Designing a nanobody against a Hydrogenophaga DUF995 protein

The starting design is a nanobody that rests its three binding loops, CDR1, CDR2 and CDR3, against strands and loops of a DUF995 domain-containing protein from Hydrogenophaga. All structures and outcomes here are computed, and none has been checked by experiment.

Target: MRALLSVLLLPLSAMAQSAMPTEFPADTAPISDEALTERMAGKVYRAKLTDGATWRLEYKKNGYAFLNTGTGFSDSGKWSAKQGQLCSEWSRIASSCLETRTNSEAVYIKRATGEVVALRPD

Starting design: QVQLVESGGGLVQAGGSLRLSCAASGSTSSIRFMGWYRQAPGKERELVAAIIVSSGSTYYADSVKGRFTISRDNAKNTVYLQMNSLKPEDTAVYYCAAELSSTYTLYWGQGTQVTVSS

Predicted starting complex, target first:
């Protein structure tokens, strides 16, 4: 009779296919430069990448940004909101402007790899 | 610094197969991510398939699921893209990319052309 619990087995291929998110959640929207600036300025965000790497991102009101990771990597740079994108000019990693969408839960960015990452308030 | 060299592109009839290779050399010990991207004329570059090195987890774009398979030879720091049941819309320049965990720097190969004739 308990053999019916095996019906909960997800196809292995379906689970593997969803390992790295590459689409923004459906309940997110584009954001204006003014609103994105307000959302980020003076705030600290945390993110977890698909491989388990953790980021701490601090966005200062004065335009400086700081990245710290769980493995001890750090960087600093300047940030801005431009054309609805979160732009960063980093000292060590590649500078970029990243497609950004938001909902009430988080700020979502699409990394150059195509990975969509949720930045959640710390 | 990481260098990426793609190979295996070419001309193939629809329904055919190709296997792309991407060999990574240089400072490869911190590669965390390897992926295949493609860019057709007049279109933006899109992610096709990727592999997370630490877990072996894979990703595929919806347009290639069931037809393409990414795999990695850990000993050689080489990633492969097996492309089966090829369609004319798969025609593009295919690029390999790798990201380092030490710097979060994304390195790109120079690309290999895949042309699928009907």
């Amino acid at each position: 009779m308990r053999a019916l619990l095996s019906v909960l087995l997800l196809p292995l291929s379906a689970m593997a296919q969803s390992a790295m998110p590459t689409e923004f959640p459906a309940d997110t929207a584009p954001i204006s430069d003014e609103a994105l600036t307000e959302r980020m300025a003076g705030k600290v965000y945390r993110a977890k990448l698909t491989d388990g790497a953790t980021w701490r991102l601090e966005y200062k009101k004065n335009g400086y940004a700081f990245l710290n990771t769980g493995t001890g990597f750090s960087d600093s740079g300047k940030w801005s909101a431009k054309q609805g994108q979160l732009c960063s000019e980093w000292s060590r990693i590649a500078s970029s402007c990243l497609e950004t969408r938001t909902n009430s839960e988080a700020v979502y960015i699409k990394r150059a790899t195509g990975e969509v990452v949720a930045l959640r308030p710390d | 610094q990481v260098q990426l060299v793609e190979s295996g592109g070419g001309l193939v009839q629809a329904g055919g197969s190709l296997r792309l290779s991407c060999a990574a050399s240089g400072s490869t010990s911190s590669i965390r991510f390897m992926g295949w991207y493609r860019q057709a004329p007049g279109k933006e570059r899109e992610l096709v398939a990727a592999i997370i090195v630490s877990s072996g987890s894979t990703y595929y774009a919806d347009s290639v699921k069931g037809r393409f398979t990414i795999s990695r030879d850990n000993a050689k720091n080489t990633v492969y893209l097996q492309m089966n049941s090829l369609k004319p819309e798969d025609t593009a320049v295919y690029y390999c990319a790798a990201e380092l965990s030490s710097t979060y720097t994304l390195y790109w190969g120079q690309g290999t052309q895949v042309t699928v004739s009907s």

Residues are numbered sequentially along each chain, without an antibody numbering scheme. In CDR1, R32 forms a salt bridge with target D51 near the like-charged target R111, and F33 lies against target M20 and T113. Framework Y37 hydrogen-bonds to the backbone of T113. In CDR2, I52 touches target D51 and Y59 hydrogen-bonds to target T22. In CDR3, E99 pairs with target R111, Y104 rests on target W55 and T69, and L106 covers target A112 and T113.

Each trial makes a replacement in the working design, the best nanobody so far, and is compared with it.

Problem: What does L106R do in CDR3?

Solution: It is predicted to be very damaging. Leucine fits against target A112 and T113, whereas with arginine the nanobody cannot be placed reliably. A long, charged side chain probably suits this small patch poorly.

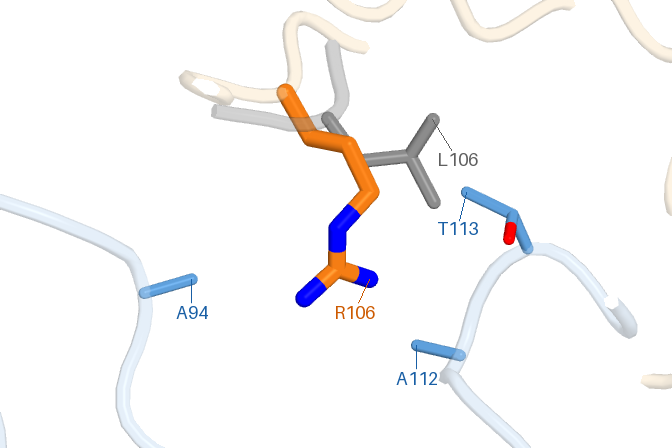
L106R beside target A112 and T113, with the old side chain gray, the new one orange and target residues blue. Dashes in these pictures mark polar contacts in a single prediction; the description keeps to bonds found in a majority of the models.

Problem: How does R32Y fare in CDR1?

Solution: The calculation disfavors it. Tyrosine still touches target D51 and hydrogen-bonds to target R111, but gives up the salt bridge. In this working design, the exchange apparently does not pay.

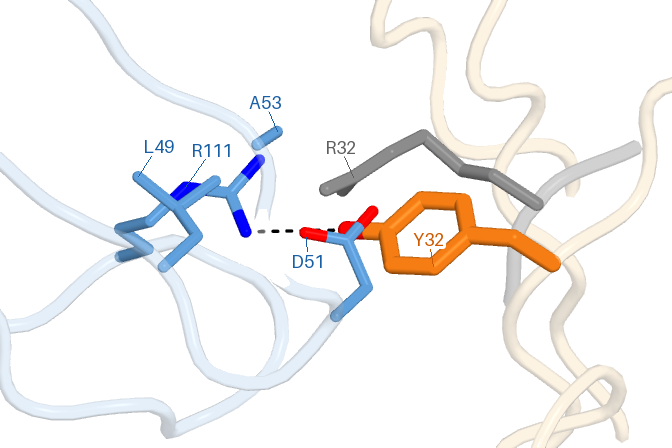
R32Y near target D51 and R111.

Problem: What follows from Y104W in CDR3?

Solution: The result is a better predicted binder and becomes the working design. Tryptophan keeps tyrosine's contacts with target W55 and T69 and also reaches L49, A53, F73 and R111. Its broader ring system seems to cover this largely hydrophobic surface more fully.

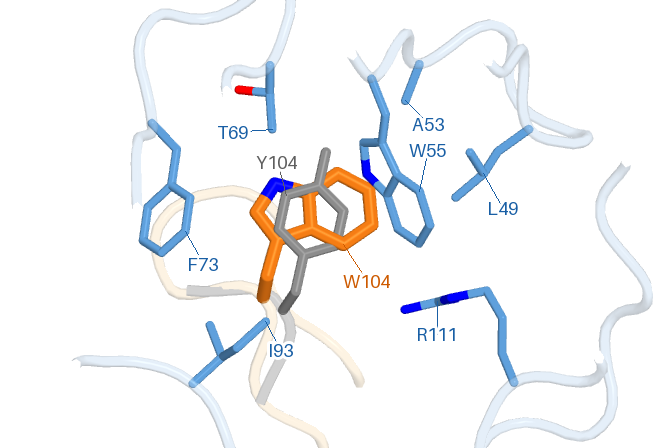
Y104W among target L49, W55, T69 and F73.

Problem: What happens with W104I?

Solution: It is predicted to destabilize the complex greatly. Isoleucine touches target W55, L67 and I93 but loses the rest of tryptophan's footprint, suggesting that hydrophobicity cannot substitute for a wide, flat ring.

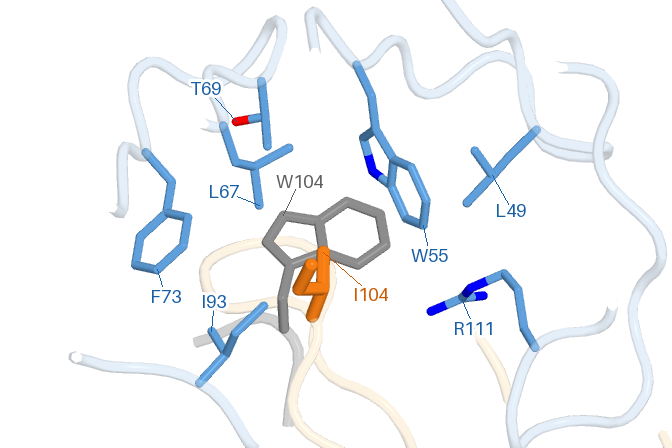
W104I among target W55, L67 and I93.

Problem: Does S102A in CDR3 matter?

Solution: It is predicted to be harmless but brings no gain, so serine stays. Either side chain only grazes target F73.

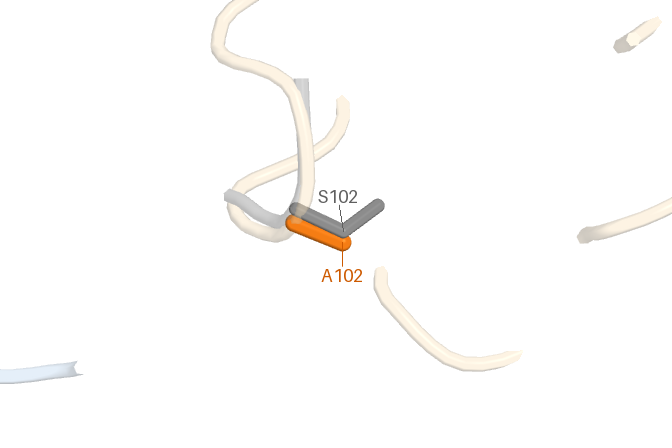
S102A, with no target residue close enough to draw.

Problem: How does Y59L perform in CDR2?

Solution: This variant is a poorer predicted binder. Tyrosine lies against target T22, while leucine meets target M20 instead. Its branched shape may fit awkwardly there, though the contacts do not establish this.

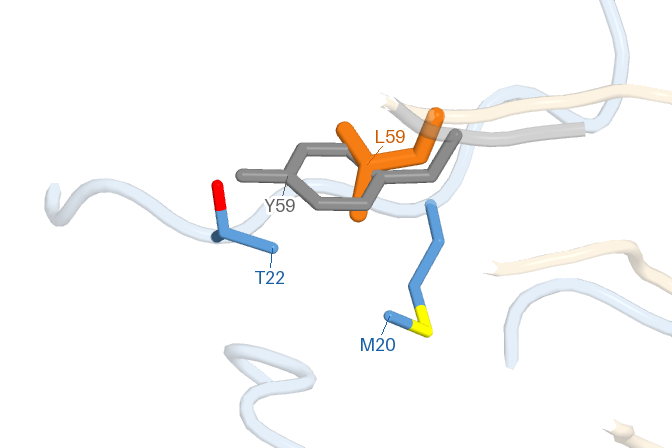
Y59L beside target M20 and T22.

Problem: What is the effect of S57D in CDR2?

Solution: It is predicted to be tolerated, with no real change, and is not kept. Serine's hydrogen bond to the backbone of target S18 disappears and aspartate finds no lasting partner, so that bond appears to contribute little.

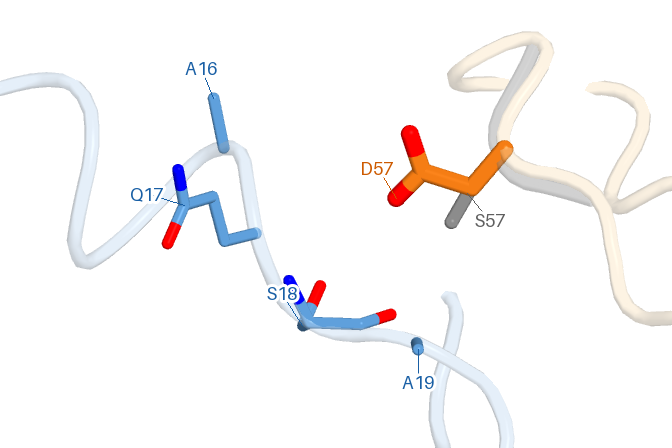
S57D near target Q17, S18 and A19.

Problem: What does E99I do in CDR3?

Solution: The calculation strongly disfavors it. Glutamate pairs with target R111 and touches target T113, but isoleucine yields no dependable model of the complex. Removing the arginine's negative partner is a likely cause.

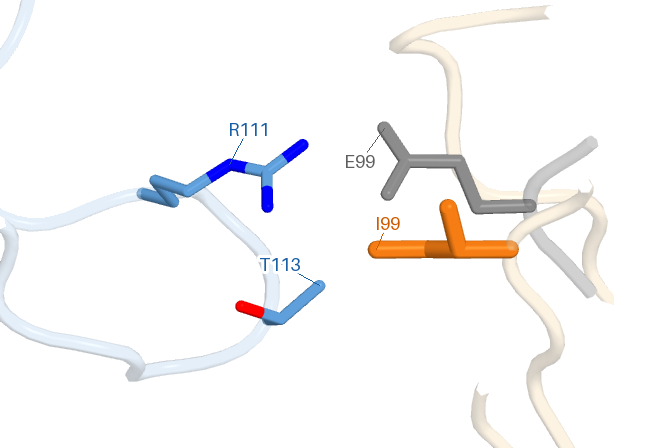
E99I beside target R111 and T113.

Problem: And E99Y?

Solution: It is predicted to be very harmful. Tyrosine still touches target T113, but a hydrogen bond to R111 replaces the salt bridge. Binder Y37 stops resting on T113, and binder W104 trades target L49 for L67. Lost charge and added bulk may both contribute.

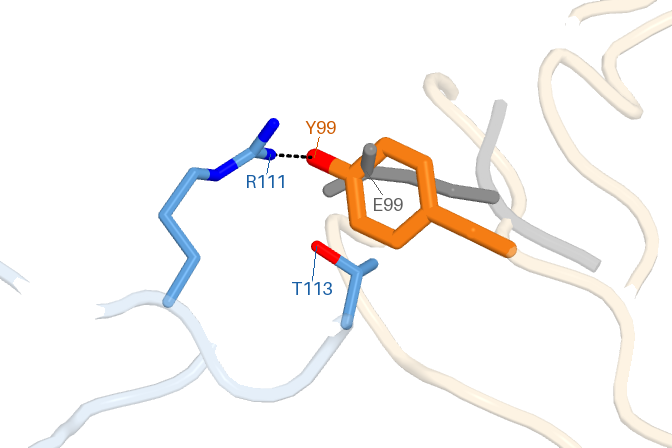
E99Y beside target R111 and T113.

Problem: What comes of S101N in CDR3?

Solution: Predicted binding is about the same, and serine is retained. A glancing contact with target F73 gives way to a backbone hydrogen bond with target T71, and binder R32 gains a salt bridge to target E115. Extra contacts need not make a better design.

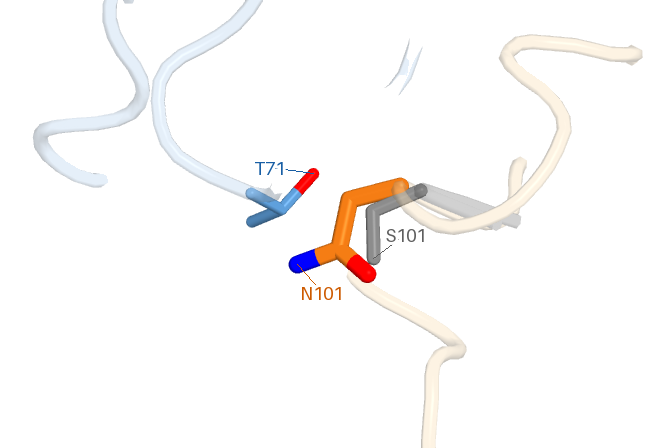
S101N near target T71.

Problem: How does E99D compare?

Solution: It is predicted to be harmful, though less so than isoleucine or tyrosine. Aspartate keeps the salt bridge to target R111 and the T113 contact, but sits near the negative target E115, which binder R32 now pairs with. Charge seems to matter most here, with glutamate's length perhaps positioning it better.

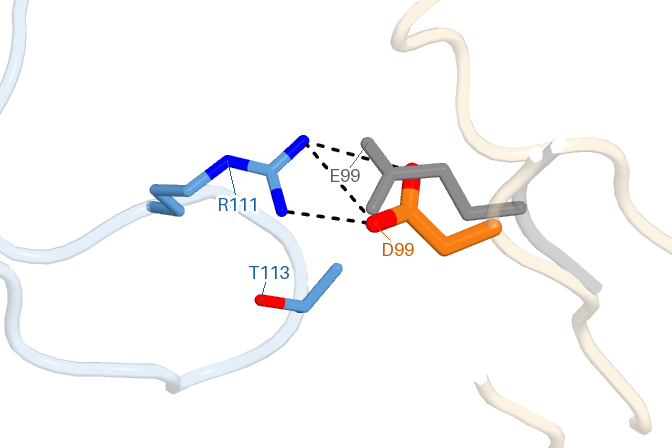
E99D beside target R111 and T113.

Problem: What about R32K in CDR1?

Solution: Lysine makes a poorer predicted binder. It preserves the salt bridge to target D51 and no longer crowds the positive target R111, so the contacts leave the decline unexplained.

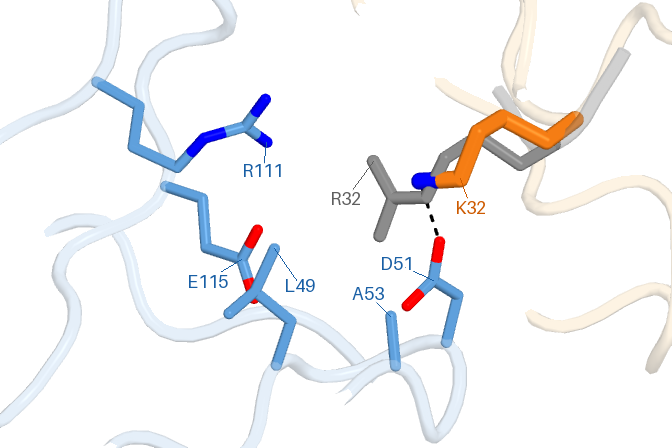
R32K near target D51, R111 and E115.

Problem: What does F33T do in CDR1?

Solution: It is predicted to destabilize the complex severely. Threonine touches target T113 but misses M20, and binder Y37 loses its hold on T113. New contacts from binder I52 to target M20 and from binder R32 to target D51 and E115 do not compensate. The phenyl ring probably both spans the site and supports Y37.

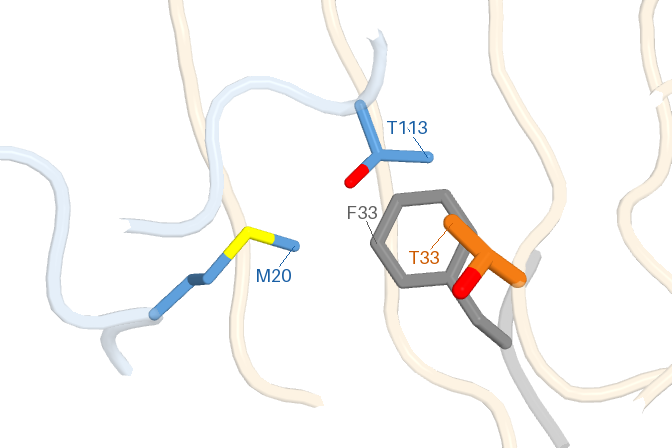
F33T beside target M20 and T113.

Problem: How does W104H fare in CDR3?

Solution: The variant is a far poorer predicted binder. Of the surface that tryptophan covers, histidine retains only target W55. Its ring is probably too small and polar for this patch.

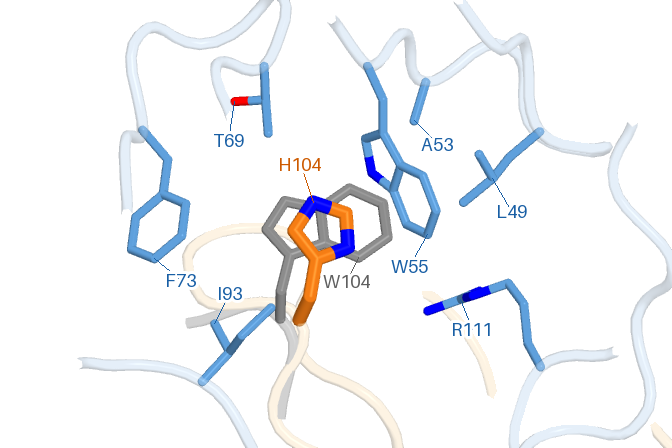
W104H among target L49, W55, T69 and F73.

Problem: What follows from F33A?

Solution: It is heavily disfavored by the calculation. Without the ring that lies across target M20 and T113, no trustworthy bound arrangement emerges, consistent with a need for nonpolar bulk here.

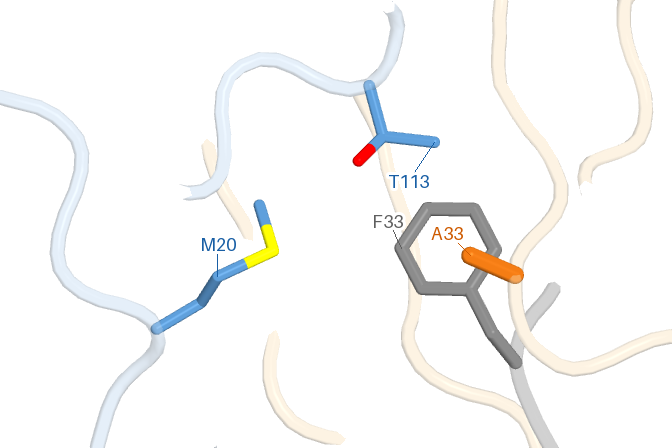
F33A beside target M20 and T113.

Problem: What does R32Y do in the present working design?

Solution: It is predicted to be advantageous and is carried forward. Tyrosine gives up the salt bridge to target D51 and removes the positive charge near R111. It lies against target L49, D51 and E115, hydrogen-bonding to E115 and the T50 backbone. In CDR2, binder I52 moves from target D51 to M20, while binder S54 and S55 take up D51. Binder W104 releases target A53 and R111.

The earlier, disfavored R32Y variant differs only in having tyrosine at binder position 104. Tryptophan there apparently lets Y32 settle differently, so a replacement's value can depend on the rest of the design.

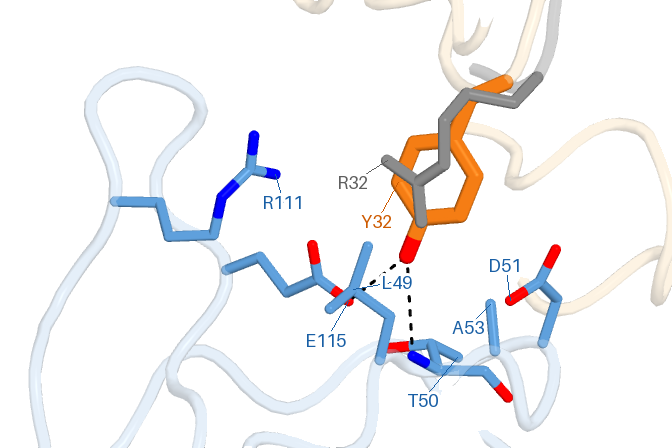
R32Y among target L49, T50, D51 and E115.

Problem: What is the effect of Y59A in CDR2?

Solution: It is predicted to stabilize the complex and joins the working design. Tyrosine at this stage touches target M20 and T22, and alanine keeps only M20. However, binder A50 now reaches M20, and binder S57 gains a hydrogen bond to target S18. A small side chain may let CDR2 nestle against this loop in a way leucine does not, although leucine's trial lacks Y32.

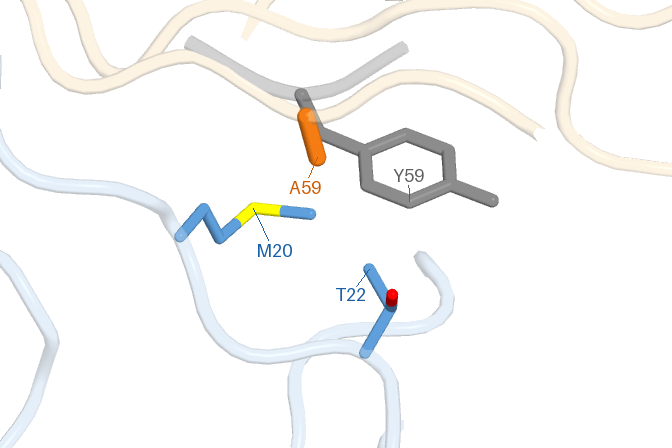
Y59A beside target M20 and T22.

The best design overall is R32Y+Y59A+Y104W, a far better predicted binder than the start, with a confidently modelled interface.

Final design: QVQLVESGGGLVQAGGSLRLSCAASGSTSSIYFMGWYRQAPGKERELVAAIIVSSGSTAYADSVKGRFTISRDNAKNTVYLQMNSLKPEDTAVYYCAAELSSTWTLYWGQGTQVTVSS

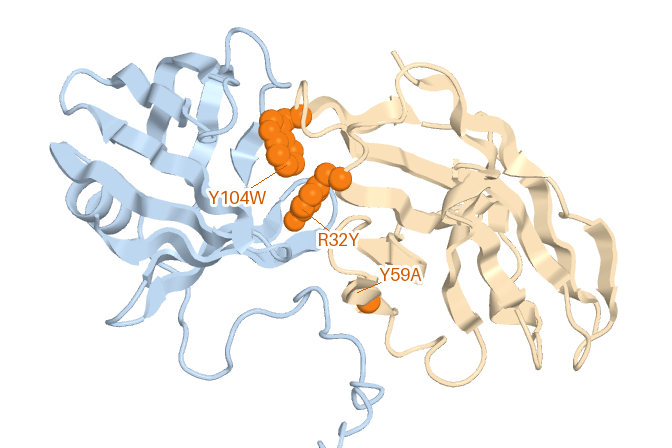
The final complex, with the target pale blue, the binder pale orange and the side chains of R32Y+Y59A+Y104W as orange spheres.

Against this target, the predictions favor a binder anchored by tryptophan at 104 over target L49, W55, T69 and F73, glutamate at 99 opposite target R111, and phenylalanine at 33 across target M20 and T113. Binder Y37 and the nonpolar L106 also gather around T113. With W104 present, the predictions prefer tyrosine at binder position 32 and, in that setting, a small alanine at 59. Binder positions 57, 101 and 102 tolerate the replacements tried. The changes to avoid are shrinking 33 or 104, neutralizing or shortening 99, and placing arginine at 106, lysine at 32 or leucine at 59.